Substitutions in a nanobody against a glyoxalase-like protein

The target is a glyoxalase-like domain-containing protein from Actinomycetota.

Target sequence: MTISIYATSFDAADAATLAAFWAAALGRDMNPGATPESASLPATDVDQPILFHGVPEAKTVKNRLHLDLITKDFDIDLARLLSLGATKLASFPAWTTLADPEGNEFDLIRG

Starting nanobody, numbered sequentially rather than by an antibody scheme: QVQLVESGGGLVQPGRSLRLSCAASGYNIKFALLAWYRQAPGKQRELVASINALGDTRYADSVKGRFTISRDNGKNTVYLQMNSLKPEDTAVYYCNVRGRNYWGQGTQVTVSS

All structures and effects on binding are computed, not measured, and may be mistaken.

The first mutant carries L54→F in CDR2 and Y102→F in CDR3. Binder L54 rests against target A16, while Y102 only grazes target T87. The mutant scores far above the starting design and becomes the reference. F54 reaches both A16 and A20 on a target helix, and F102 remains marginal, although binder Y27 loses its hydrogen bond to the backbone of target P101. A ring probably covers the small, nonpolar alanines better than leucine does, but the two substitutions are not tested separately.

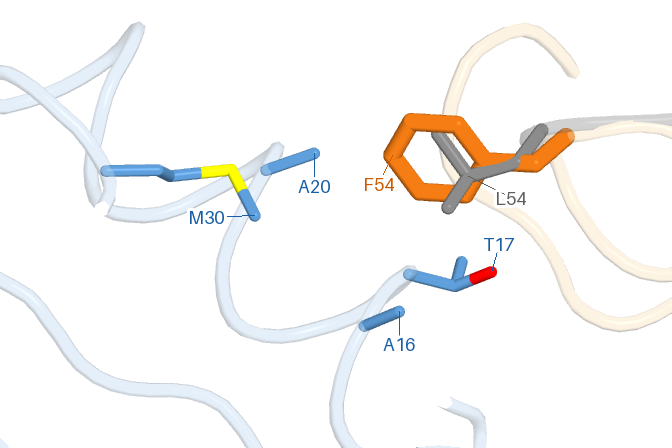
L54→F beside target A16, T17, A20 and M30, with the old side chain gray, the new one orange and target residues blue. Throughout, dashed lines are the polar contacts of just the one model drawn; the discussion ignores those that don't recur across predictions.

The next mutant combines Y27→I, N28→Q and F31→W in CDR1 with F54→L. On the target, Y27 contacts T87, N28 hydrogen-bonds to the S83 backbone, F31 sits among A20, F21, A24 and L84, and F54 covers A16 and A20. The modelled interaction gets much weaker, with no reliable binding pose. Tryptophan may be too bulky for the F31 site, though any of the four changes could contribute.

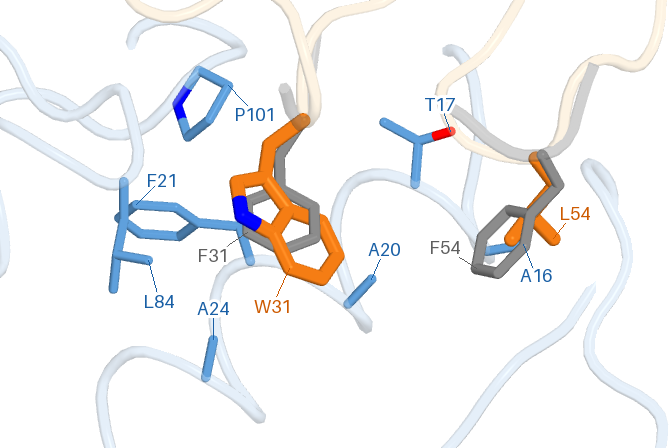
F31→W and F54→L overlaid on the reference pose, near target A16, A20, F21 and L84.

F31→L and F102→H alter the ring in that hydrophobic site and one that skims target T87. This pair scores far below the reference and cannot be placed confidently on the target. Because F31 makes much more contact than F102, reduced filling of its site is the likelier cause.

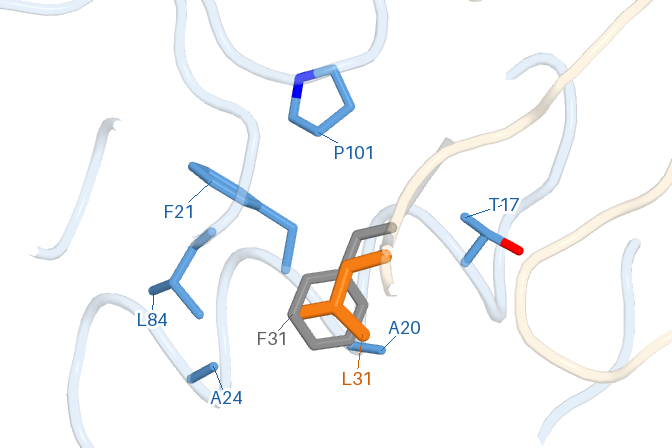
F31→L among target A20, F21, A24 and L84.

G26→D and L33→S both fall in CDR1, where G26 has no consistent contact and L33 lies against target A13 and D14. The modelled interaction gets stronger, and this mutant becomes the reference. S33 keeps the contact with D14, and D26 brushes target T87. Binder Y27 now packs against target P101 and bonds to its backbone, while binder R100 gains a bond to that backbone but loses its packing there and its bond to target T87. A small polar residue may suit the charged D14 better than leucine, although D26 or the shifted contacts could also explain the gain.

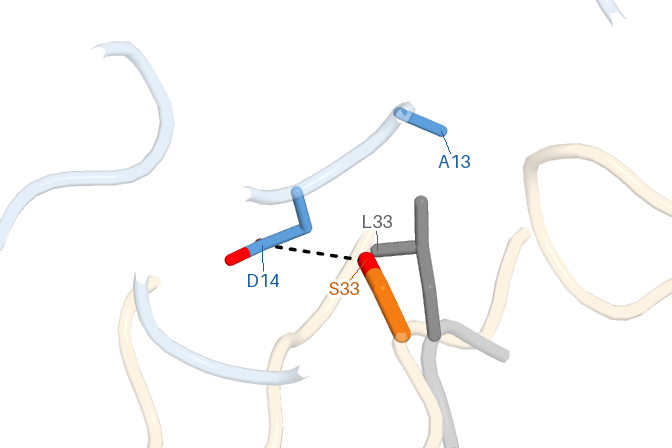
L33→S next to target A13 and D14.

K30→A, F54→L, N101→D and F102→Y are then made together. F54 covers target A16 and A20, K30 and N101 lightly touch target L84 and K59/T60 respectively, and F102 has no stable contact. The result scores far below the reference, and its pose is uncertain. Removing the F54 ring is a plausible cost, but the other changes may add to it.

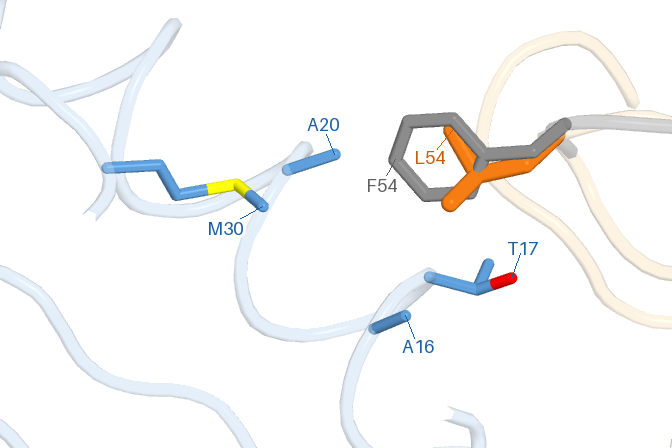
F54→L beside target A16, T17, A20 and M30.

Another mutant carries F31→N and S33→E, with R98→V and R100→K in CDR3. F31 occupies the hydrophobic site, S33 meets target D14, and R98 grazes target A13 and E102. R100 bonds to the target backbone at D100 and P101 and lies along E102 and G103. The modelled interaction becomes far weaker, and no dependable pose emerges. A polar amide among nonpolar residues and a glutamate beside an aspartate both look unfavorable.

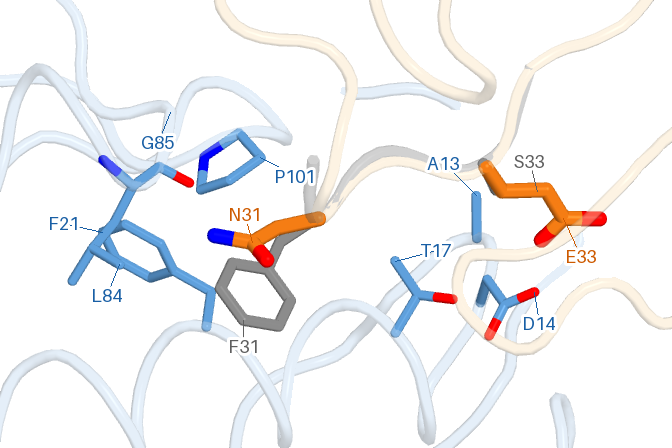
F31→N and S33→E overlaid on the reference pose, near target D14, F21 and L84.

F54→Y accompanies R98→L, G99→K and R100→E. F54 covers the helix alanines, the two arginines lie by target E102, and G99 passes close to target A13, A58, K59 and E102. This mutant scores far below the reference, without a credible pose. Reversing the charge at position 100 may repel target E102, and lysine may not fit where glycine sat.

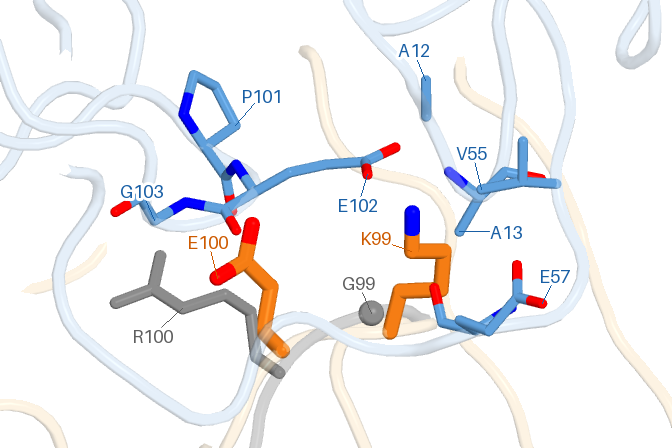
G99→K and R100→E overlaid on the reference pose, near target A13, E57, P101 and E102.

N28→E, F31→R, A32→L and G99→L replace the residue bonded to target S83, the ring in the hydrophobic site, and two small residues with light contacts, A32 at target T17 and G99 near target K59. The modelled interaction weakens sharply, and the binder has no well-defined placement. Burying a charge at position 31 is probably costly, and the leucines may crowd the interface.

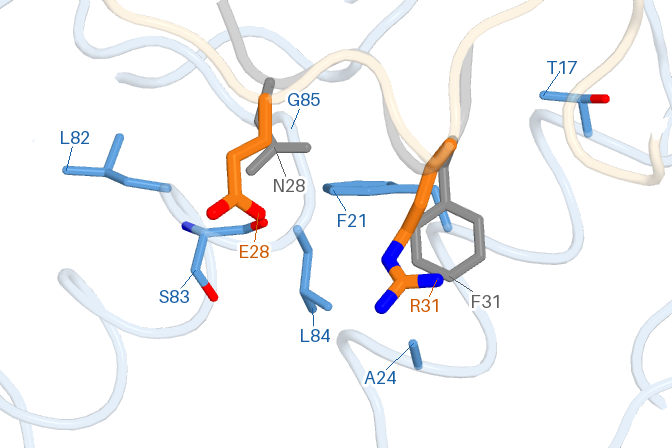
F31→R and N28→E overlaid on the reference pose, near target F21, A24, S83 and L84.

A32→G and S33→I change neighbors that graze target T17 and contact target D14, respectively. Together they score far below the reference and yield no trustworthy pose. Glycine may loosen the loop, and branched isoleucine may fit poorly beside D14. Hydrophobicity alone is an incomplete explanation, since the starting design accommodates leucine here.

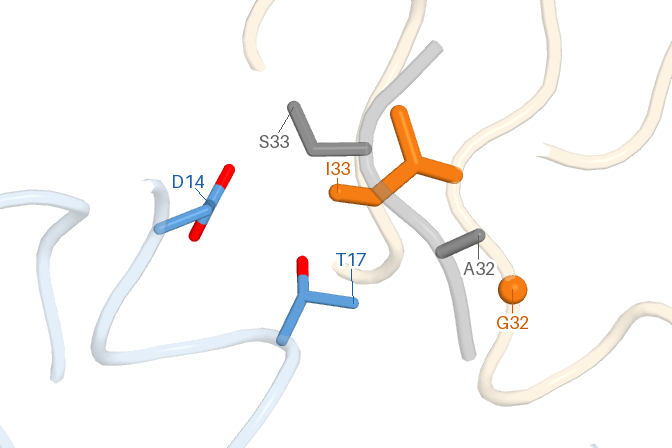
S33→I and A32→G beside target D14 and T17.

Y27→E is paired with N101→R. Y27 packs against target T87 and P101 and bonds to the P101 backbone, whereas N101 only skims target K59 and T60. The modelled interaction gets much weaker. R101 gains packing and a backbone hydrogen bond at T60, but E27 retains only T87, and binder R100 loses its contacts with target D100, E102 and G103. The new bond apparently cannot offset the losses along this stretch of the target.

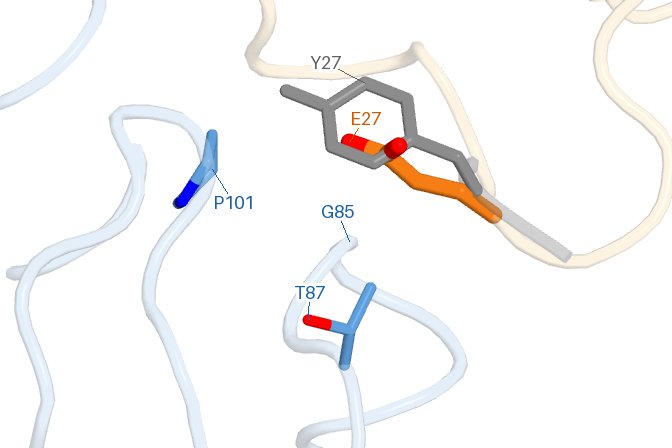
Y27→E near target G85, T87 and P101.

F54→L and N101→D are next tried as a pair, changing the ring over target A16 and A20 and the light contact with target K59 and T60. The mutant scores far below the reference. L54 merely grazes target A16 and T17, while D101 touches much what asparagine did. The lost helix packing is the likelier cause, consistent with the first mutant.

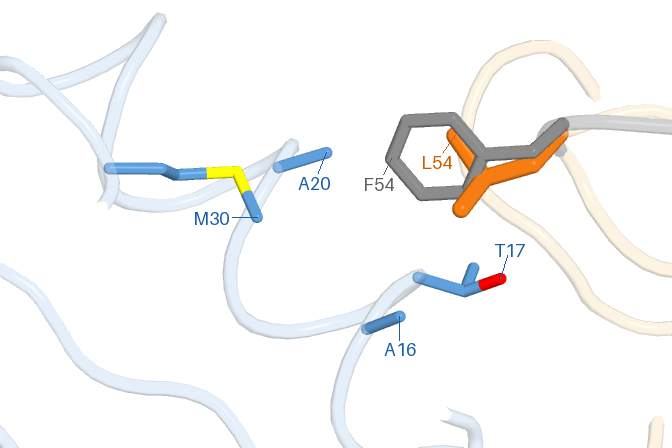
F54→L against target A16, T17, A20 and M30.

Y27→L and R100→G change both residues that hydrogen-bond to the backbone of target P101. The modelled interaction is far weaker, and the pose is unresolved. Neither replacement has a side chain able to donate a hydrogen bond, which probably leaves this target loop poorly held.

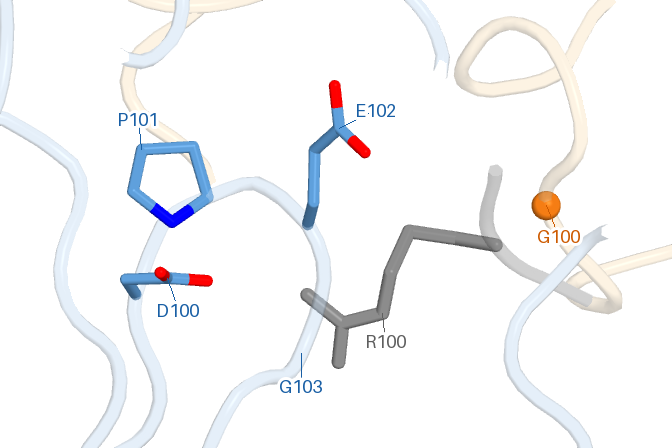
R100→G overlaid on the reference pose, near target D100, P101, E102 and G103.

F54→L is also combined with R100→Y, altering the contacts with the helix alanines and with target D100 to G103. This combination scores far below the reference and gives no reliable pose. Tyrosine lacks arginine's charge and multiple hydrogen-bond donors, but its effect cannot be separated from that of L54.

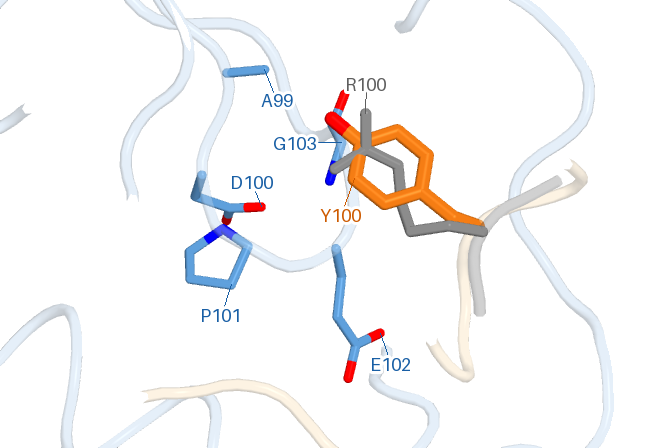
R100→Y beside target D100, P101, E102 and G103.

R98→Y and R100→K replace the arginine that brushes target A13 and E102 and the one bonded to the target backbone. The modelled interaction gets much weaker, with no convincing placement. Lysine preserves the charge at position 100, so arginine's flat guanidinium group may matter there, unless the change at 98 is responsible.

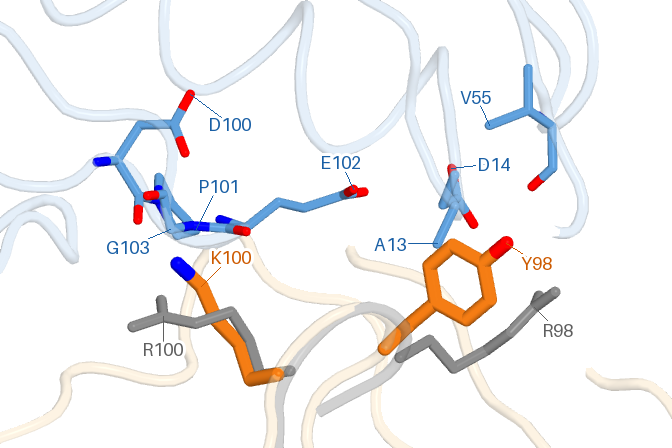
R100→K and R98→Y overlaid on the reference pose, near target A13, D100, P101 and E102.

F31→I and F54→L substitute aliphatic side chains for the two rings that share target A20. The mutant scores far below the reference, and its pose is again uncertain. Both replacements are hydrophobic, which suggests that this surface also needs the size and shape of a ring.

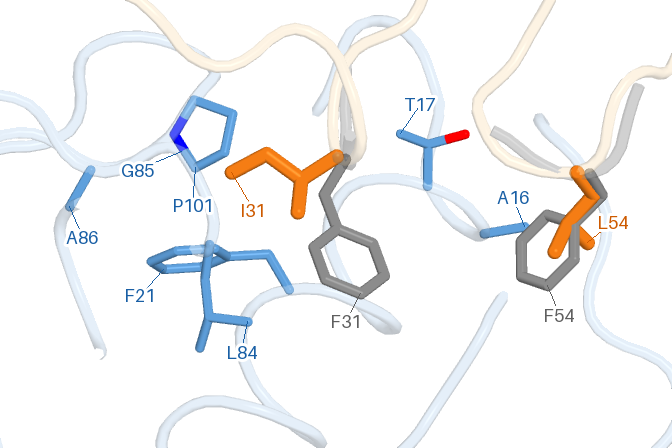
F31→I and F54→L overlaid on the reference pose, near target A16, T17, F21 and L84.

K30→A and N101→D involve residues with only glancing contacts, at target L84 and at target K59 and T60. The modelled interaction becomes far weaker. Neither new residue holds a consistent contact, and binder N28 stops packing against target S83. These small changes do not explain so large a drop, although both substitutions make the binder more negative against an acidic target.

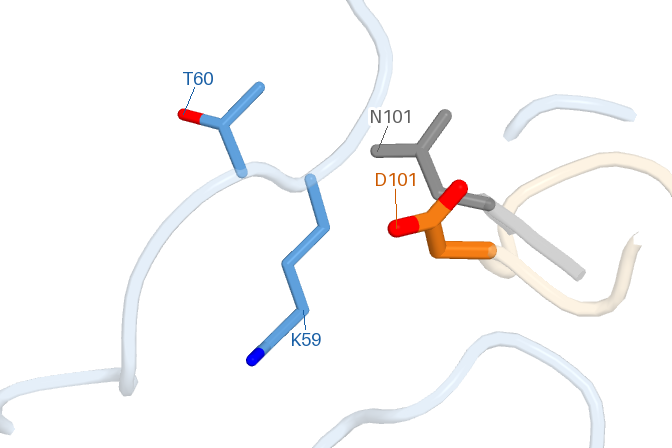
N101→D near target K59 and T60.

F31→L is paired with R98→F, changing the hydrophobic anchor and the light contact with target A13 and E102. The pair scores far below the reference. F98 packs against A13, but L31 keeps only target A20 and F21, losing A24 and L84. Binder Y27 shifts from target P101 to G85, binder N28 loses its packing on target S83, and binder R100 gains a bond to target T87. Leucine seems to underfill the site and let CDR1 move.

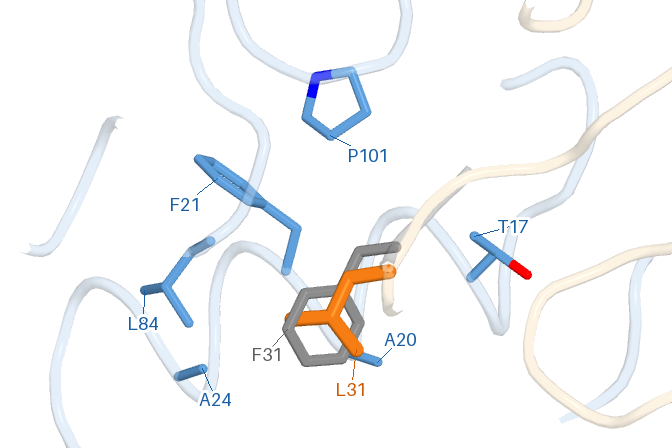
F31→L within reach of target T17, A20, F21, A24 and L84.

N28→D and F31→Y make modest changes to the residue bonded to the target S83 backbone and the ring in the hydrophobic site. The modelled interaction weakens greatly. Y31 retains the contacts of phenylalanine, but D28 loses the hydrogen bond and only brushes target S83 and G85. Binder R100 exchanges its bond to target P101 for packing. Aspartate's side chain cannot donate to a backbone carbonyl, which may explain the loss, though burying the tyrosine hydroxyl could also be costly.

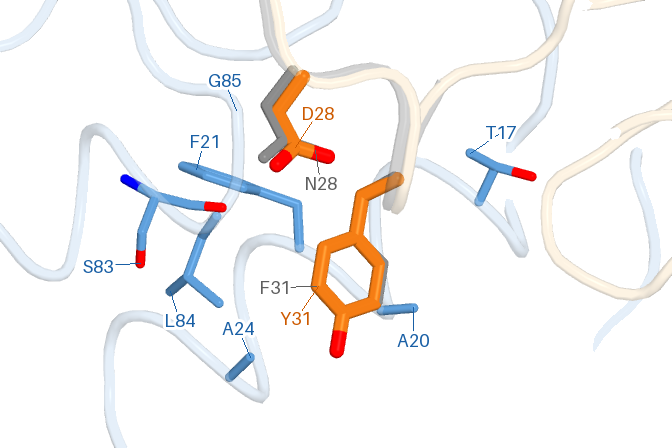
F31→Y and N28→D near target A20, F21, A24, S83 and L84.

N28→S, A32→S, N101→D and F102→L are made together. N28 bonds to and packs against target S83, A32 grazes target T17, N101 skims target K59 and T60, and F102 has no stable contact. This mutant scores above the reference and replaces it. S28 preserves the backbone bond, S32 lightly touches target T17 and P101, D101 grazes K59, and L102 makes no consistent contact. Binder R98 now packs against target A13, while Y27 loses its packing and R100 its bond at target P101. The contacts do not clearly explain the gain, and no single substitution can be credited. D101 is evidently tolerated here, which points to K30→A or to context in the earlier loss with that pair.

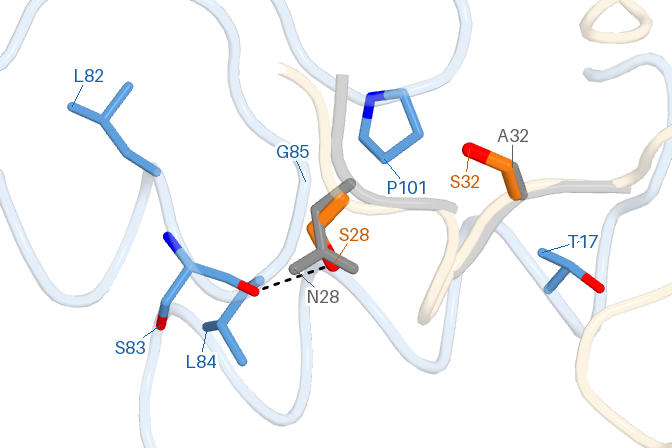
N28→S and A32→S near target T17, S83, L84 and P101.

This mutant is the best design overall and scores far above the start, with a confidently predicted interface. It carries G26→D, N28→S, A32→S, L33→S, L54→F, N101→D and Y102→L.

Final sequence: QVQLVESGGGLVQPGRSLRLSCAASDYSIKFSSLAWYRQAPGKQRELVASINAFGDTRYADSVKGRFTISRDNGKNTVYLQMNSLKPEDTAVYYCNVRGRDLWGQGTQVTVSS

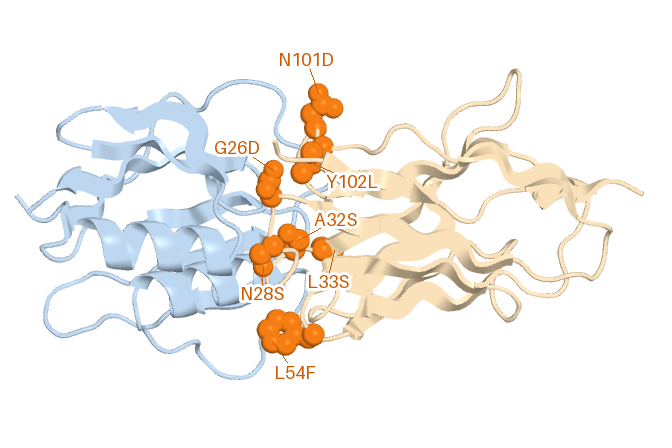
The final complex, with the target pale blue, the binder pale orange and side chains that differ from the start as orange spheres.

The predictions favor phenylalanine at two binder positions: 31, against target A20, F21, A24 and L84, and 54, over target A16 and A20. Around them, they favor tyrosine at 27 against target T87, a small hydrogen-bond donor at 28 for the target S83 backbone, and serine at 33 beside target D14. In CDR3 they favor arginine at 98 against target A13, glycine at 99, whose backbone bonds to that of target K59, and arginine at 100, which bonds to the target D100 backbone and lies along E102 and G103. Three untested binder contacts also persist: N52 hydrogen-bonds to target D14, the A53 backbone bonds to target T17, and R58 forms a salt bridge with target E37.

The predictions disfavor replacing either phenylalanine, even with another hydrophobic residue, placing acids at 27, 28, 33 or 100, enlarging G99, and removing K30 or either CDR3 arginine. Positions 101 and 102 appear more tolerant. Because every mutant combines substitutions, these preferences for individual positions remain inferences.